The target is tRNA (guanine-N(7)-)-methyltransferase from Candidatus Bipolaricaulota.

Target sequence: MRAPRLCGEQVHEGKSGRRGPRTTDSSGCPVCAWRPRRRRKTEYPSGVEFARYLVHPERWERLPADWPGLFGREARLAVEVGFGNGEFLAGASQEHPDWNWVGFETSLTCIVKAGRKLARAGAENVRLARAEGRFALRELFPDETVGRVFVHFPCPWPKTRHAERRVMDSDFSRTLSAVLTPGGSVELTTDVRAYAQDVGQVLAAQGFRVVGPAPVDVAGPGTRYEAKWRAQGRGIWRVTADRGQRGSTLRTAEGAMPHVRIRSVAKRDAVEQLVGLRESWPGGAFAVQGAFFSPDGRATLLRTFASDDGYQQHYLLVVAREQEGTMVKLDGAATPFRTPAVKRSVAAVAAALEER

Starting minibinder sequence: MDIEDEFDDLIDFLDKVDGISDELRDILEDIIEEDFEDARHLFFQILLEEIRNNKDEEEEEEFFELYMKFKAFVEKFDKYDDDYF

The two are predicted to dock like this:
Amino acid sequence: MRAPRLCGEQVHEGKSGRRGPRTTDSSGCPVCAWRPRRRRKTEYPSGVEFARYLVHPERWERLPADWPGLFGREARLAVEVGFGNGEFLAGASQEHPDWNWVGFETSLTCIVKAGRKLARAGAENVRLARAEGRFALRELFPDETVGRVFVHFPCPWPKTRHAERRVMDSDFSRTLSAVLTPGGSVELTTDVRAYAQDVGQVLAAQGFRVVGPAPVDVAGPGTRYEAKWRAQGRGIWRVTADRGQRGSTLRTAEGAMPHVRIRSVAKRDAVEQLVGLRESWPGGAFAVQGAFFSPDGRATLLRTFASDDGYQQHYLLVVAREQEGTMVKLDGAATPFRTPAVKRSVAAVAAALEER
Amino acid sequence: MDIEDEFDDLIDFLDKVDGISDELRDILEDIIEEDFEDARHLFFQILLEEIRNNKDEEEEEEFFELYMKFKAFVEKFDKYDDDYF
Repeated sequence: MRAPRLCGEQVHEGKSGRRGPRTTDSSGCPVCAWRPRRRRKTEYPSGVEFARYLVHPERWERLPADWPGLFGREARLAVEVGFGNGEFLAGASQEHPDWNWVGFETSLTCIVKAGRKLARAGAENVRLARAEGRFALRELFPDETVGRVFVHFPCPWPKTRHAERRVMDSDFSRTLSAVLTPGGSVELTTDVRAYAQDVGQVLAAQGFRVVGPAPVDVAGPGTRYEAKWRAQGRGIWRVTADRGQRGSTLRTAEGAMPHVRIRSVAKRDAVEQLVGLRESWPGGAFAVQGAFFSPDGRATLLRTFASDDGYQQHYLLVVAREQEGTMVKLDGAATPFRTPAVKRSVAAVAAALEER
Repeated sequence: MDIEDEFDDLIDFLDKVDGISDELRDILEDIIEEDFEDARHLFFQILLEEIRNNKDEEEEEEFFELYMKFKAFVEKFDKYDDDYF
């Protein structure tokens, strides 16, 4: 935590050139600038330090990402898919301070808890993002850049009709074969032996060199789930697989923000009639599910669903009045990943408004 | 309305939203008051998830209103920050 500078103190960078201190002018002074602050808080800092670990890849203009640039160093890259409350990341990042760690989770509560845990541990080599981890590995990482992938206690979905819900499937194994470095590996830990066997078979079919399933040594604590399951007398199984020949995967998300301008000014009733607009095709779908009007009356936000090969997103399309027409775009405050179905929804809404 | 008034209005509105659990309200307040510059995009993601998951039409409208108020505050803050510096 950094002590505040007094107003009028020399700015450190100002010694080097054009940005010298403004000793008599409070405009532009960091000490004098208004900032949000807790109205009902004590003098002690809040426990909300989780945000310094967050990245927001859905907002990035370029995909896949420059991970060394994001961390400020070149290092071995490790990824945890579904990090839960962050117990593994907190321990592993301290055991390997020379590695760059990235975690993906979909639960907002888990993300906050993991970020707080990392902050208490003093972690400096971790980034967290809200995303489904299989999608994130495919879309956010260049080929042959990930040294290690960890998957802990994924839901096994034992019934055949639920097979598509399993974390480890042929598509994910193909993604792993593309993004793992030569000699890179994936490690999956579960308390369901049959699932561990299935994981091994899926990875072997993709050309991985598989070790296990093998029982986990119970001599020391692992993740929160491992400790809980040992207390209940459950067996824990681990599969480790080294990448064989490099695979390939097709990335579908773009950084570019889609938009369409149309010449006519869209009337409110025409925009409201867009609720219920939907399309589906092999491997994708979208649907406009609701409409909300901005308080200033200049825009309508359309609550929209999209699916791209089972990856589902909920987002807002914006239909905004301009001087000489209408803009159709994504809402910038909660931007989705720009997958094919998301991009198609923008175009379809614009086309529907032009027909009216 | 100045930036401090808009911030106070936002906090007062958040205090009144009925469909938010106490835990979620605390997280949202912490984002606004402590981690605003680093975590404000998470605030939008949280609200959009609540809009998606809410069955009550009145609560959905309330979450959307909070979404728009926070968006307006962010836009005003960014202009204030640019103009100030």

Every structure and outcome described here comes from prediction, with no measurement of affinity behind it.

The first step is Y80K, in the binder's third helix, where the tyrosine lies against target W34 and hydrogen-bonds to its backbone. Predicted binding is about unchanged, and the starting design stays. The lysine finds no lasting partner and the binder shifts, so the tyrosine's hold on W34 seems dispensable.

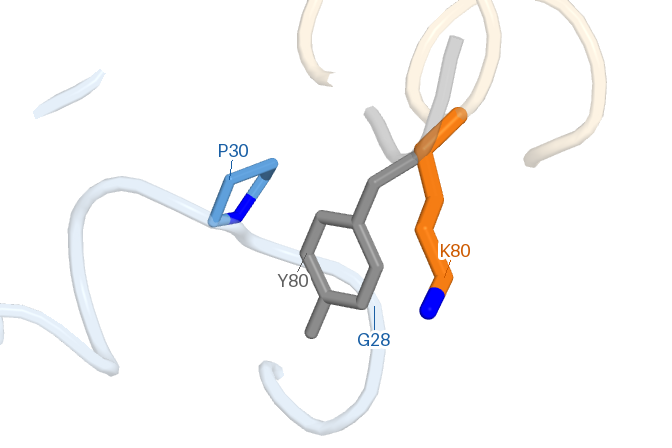
Y80K near target G28 and P30, with the old binder overlaid on the new pose, the old side chain gray, the new one orange and target residues blue. Each close-up shows one of several predicted models, with close polar atoms joined by dashes; some don't hold up in repeat predictions, and the text doesn't count them.

F44Y adds a hydroxyl to a second-helix ring that rests on target A333 and A334. The swap is predicted to be harmless, with no gain to keep. Tyrosine covers the same alanines, although binder Y67 loses some of its hold nearby.

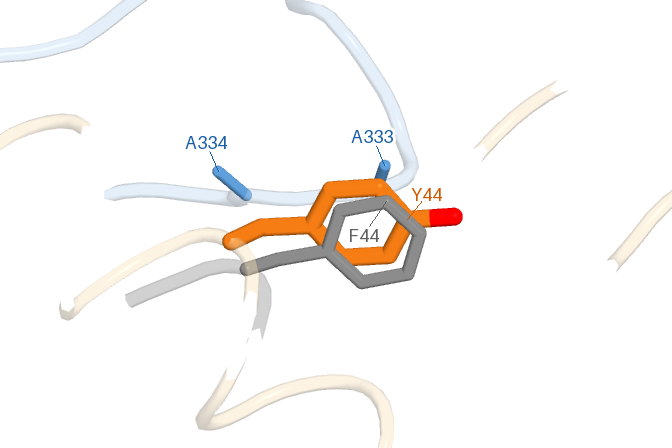
F44Y beside target A333 and A334.

Also in the second helix, binder E33 lies along target R37 and forms a salt bridge with R38. With E33Q, the calculation shows no real preference, and the swap is dropped. Glutamine still touches both arginines and hydrogen-bonds to the backbone of target R39, perhaps offsetting the lost charge pair.

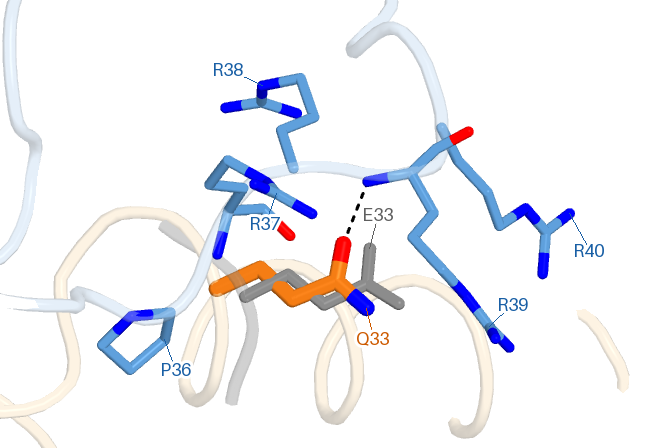
E33Q with target P36 through R40.

I27T puts a smaller, polar residue where the binder's second helix meets target V112. It comes out level in the prediction and is set aside. Threonine still reaches the valine, which may be all this contact requires.

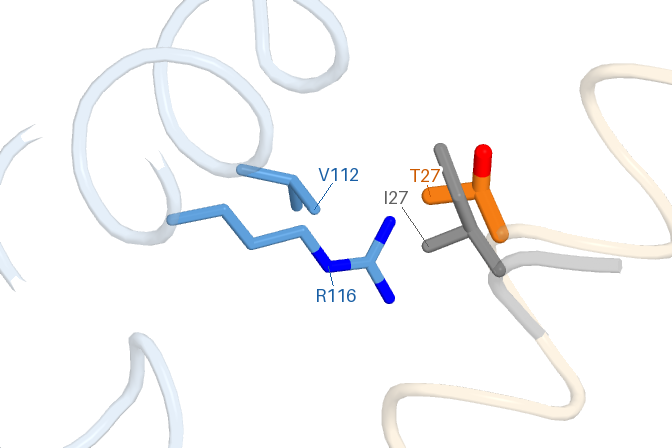
I27T with target V112 and R116.

In the binder's first helix, E4 touches and hydrogen-bonds to target W34. E4V is expected to leave affinity much as it was, so the starting design remains. The binder shifts, and valine only grazes target R22 and P30. Like Y80, this partner of W34 appears replaceable.

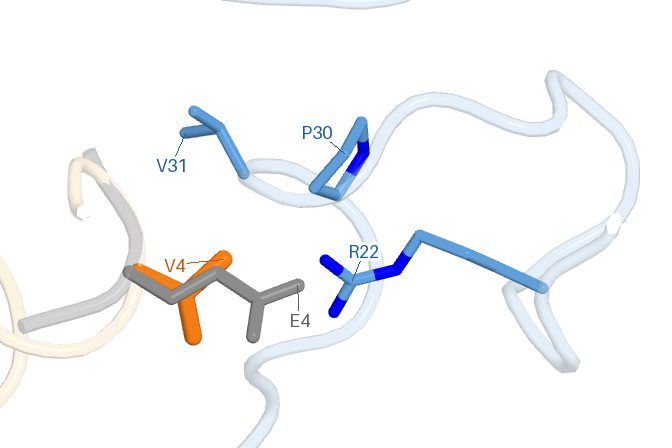
E4V near target R22, P30 and V31, with the old binder overlaid on the new pose.

The next step, F44N, replaces the binder's ring on target A333 and A334 with a small amide. This design is predicted to bind more tightly and becomes the best design so far. Asparagine touches only A333, while elsewhere binder E23 gains a hydrogen bond to target T109 and the backbone of binder D38 gains one to target H56. Since tyrosine made no difference here, shedding the bulky ring may be what lets the second helix settle differently.

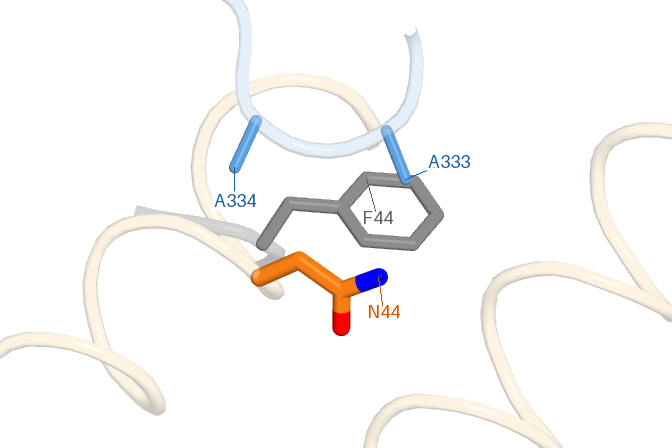
F44N beside target A333 and A334.

With N44 in place, F7Y alters a first-helix ring that contacts target W34, P36 and R37. The swap is disfavored by the calculation and discarded. Tyrosine keeps W34 and P36 and adds a hydrogen bond to the R37 backbone, so the contacts offer no clear explanation.

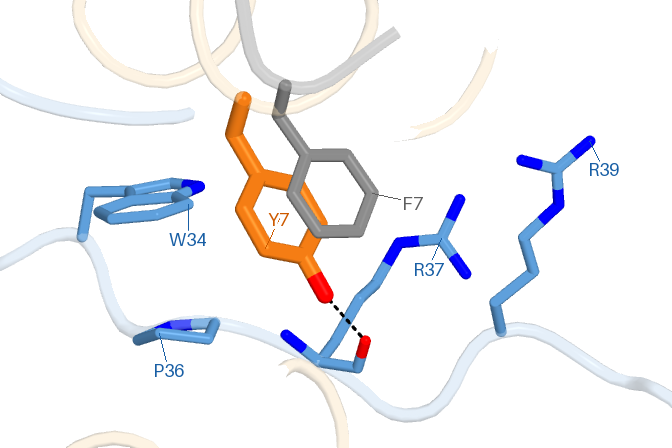
F7Y among target W34, P36, R37 and R39.

E49D shortens an acidic side chain in the binder's second helix that now only brushes target R130. It comes out ahead in the prediction, and the best design so far now carries N44 and D49. Aspartate forms a salt bridge with R130, probably because the shorter chain holds its carboxylate in a better place for the arginine.

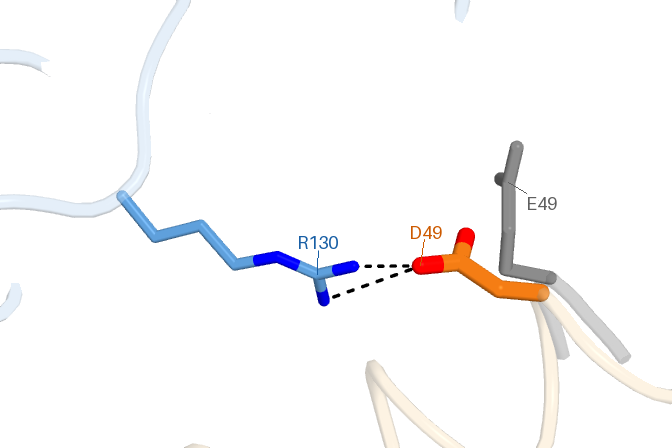
E49D with target R130.

I32V trims a methyl group from a second-helix residue that scarcely reaches target P36. The variant is predicted to bind far more weakly and is not kept. Valine makes equally little contact, but the binder shifts, bringing its E75 near the like-charged target D331. The isoleucine may support the binder's own helix packing, though its target contacts cannot explain so large an effect.

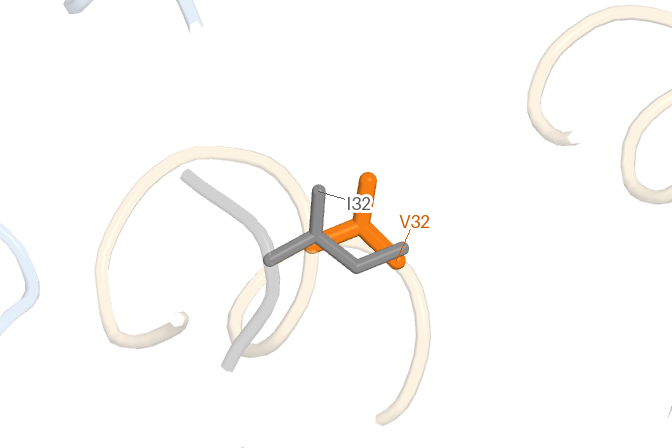
I32V, with no target residue close enough to be drawn.

Binder L42, in the second helix, leans on target R130. L42T is expected to reduce affinity sharply and is rejected. Threonine touches target L54 instead, and the shifted binder loses its hydrogen bonds to target T109 and the F50 backbone. A short, polar, branched side chain probably cannot fill the space that leucine occupies.

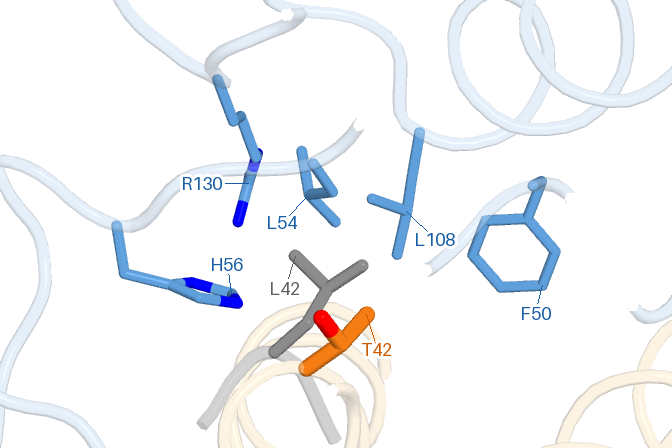
L42T among target F50, L54, H56, L108 and R130.

One turn along, binder Q45 hydrogen-bonds to target E58 and touches A334. Q45M is predicted to be very harmful, so glutamine stays. Methionine lies against target R130, the binder moves, and its contacts with target L108 and T109 are lost. Methionine has no amide to donate a hydrogen bond to E58, which likely removes an anchor for the helix.

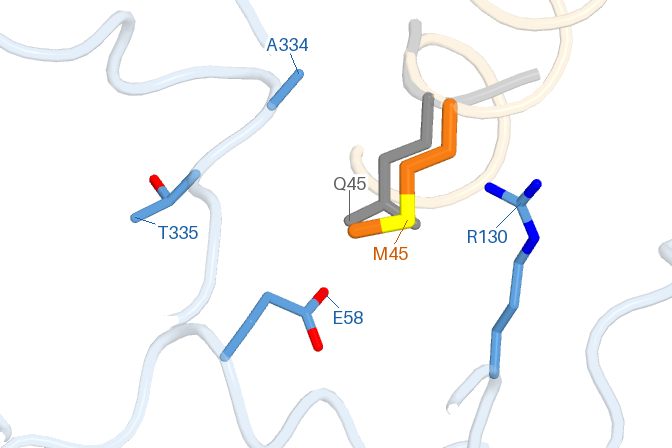
Q45M with target E58, R130, A334 and T335.

E33R reverses the charge of binder E33, which at this stage rests on target R38 without a salt bridge. The predicted effect is negligible, and the swap is not adopted. The binder shifts, and the arginine sits near the like-charged target R39. With glutamine also tolerated earlier, charge seems to matter little at this position.

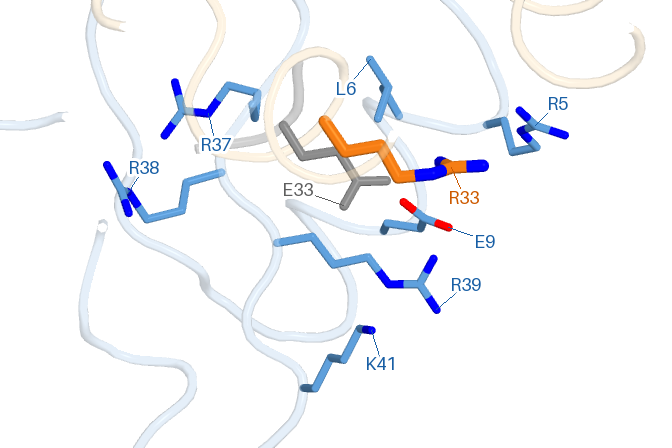
E33R near target R37, R38, R39 and K41, along with R5, L6 and E9.

L48I changes the branching of a second-helix leucine nestled against target Y315, L316 and A334. It comes out behind in the prediction and is dropped. Isoleucine touches target H314 and L316 but loses the other partners, and binder Q45 no longer bonds to target E58. Shape, beyond hydrophobicity alone, appears to count here.

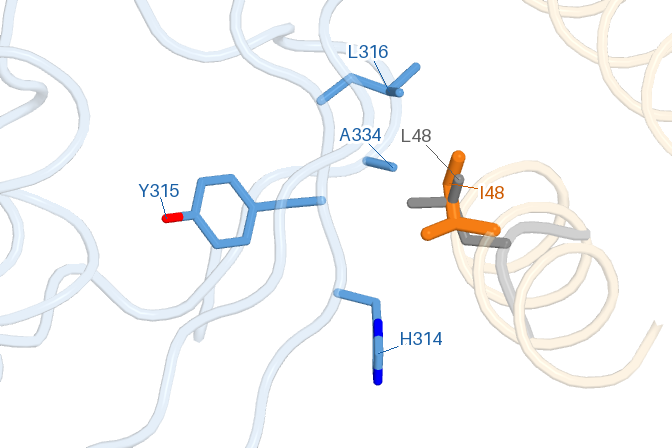
L48I with target H314, Y315, L316 and A334.

In the binder's third helix, F64 covers target F292, F293 and L301. F64L is predicted to bind more weakly, so phenylalanine is retained. Leucine reaches only F292 and the binder shifts. Although binder M68 picks up target L301, the smaller side chain probably leaves this hydrophobic strand surface less well covered.

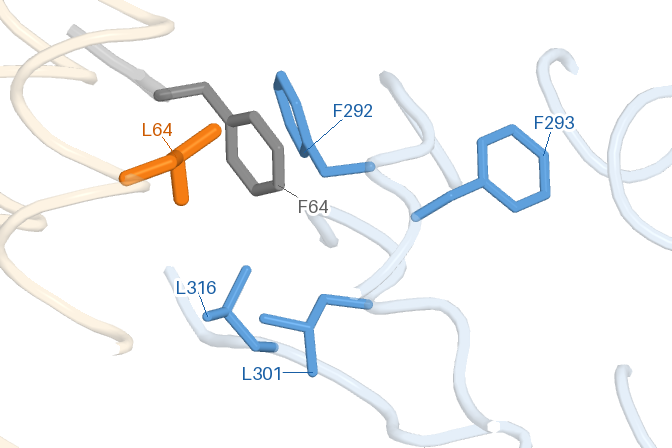
F64L with target F292, F293, L301 and L316.

The best design overall carries F44N and E49D. It is predicted to bind more tightly than the starting design, and its interface is modelled with confidence.

Final sequence: MDIEDEFDDLIDFLDKVDGISDELRDILEDIIEEDFEDARHLFNQILLDEIRNNKDEEEEEEFFELYMKFKAFVEKFDKYDDDYF

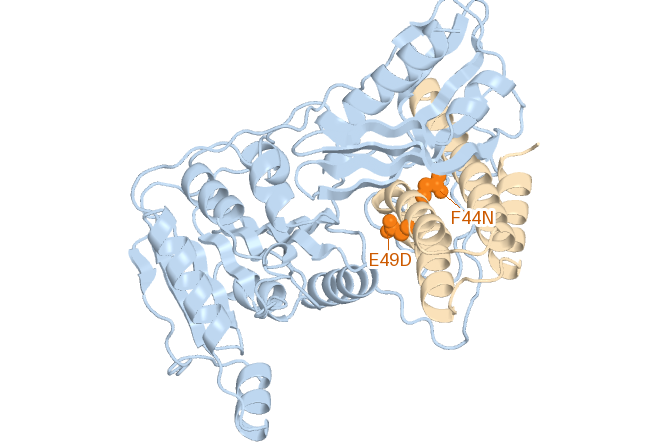
The whole final complex, with the target pale blue, the binder pale orange and the side chains changed from the start as orange spheres.

For this target, the predictions favor an interface centered on the binder's second helix. That means leucine at 42 and a short acid at 49 against target R130, a hydrogen-bonding glutamine at 45 for target E58, and leucine at 48 against target Y315, L316 and A334. At 44, beside target A333, small polar asparagine is preferred to either ring tried. The third helix is best served by an aromatic residue at 64, over target F292, F293 and L301. Binder positions 4, 27, 33 and 80 tolerate the swaps tried, without predicted gain.

The calculations argue most strongly against shrinking binder I32, putting threonine at 42, or giving up the amide at 45. They also disfavor tyrosine at 7, isoleucine at 48 and leucine at 64, so even conservative swaps call for caution at those positions.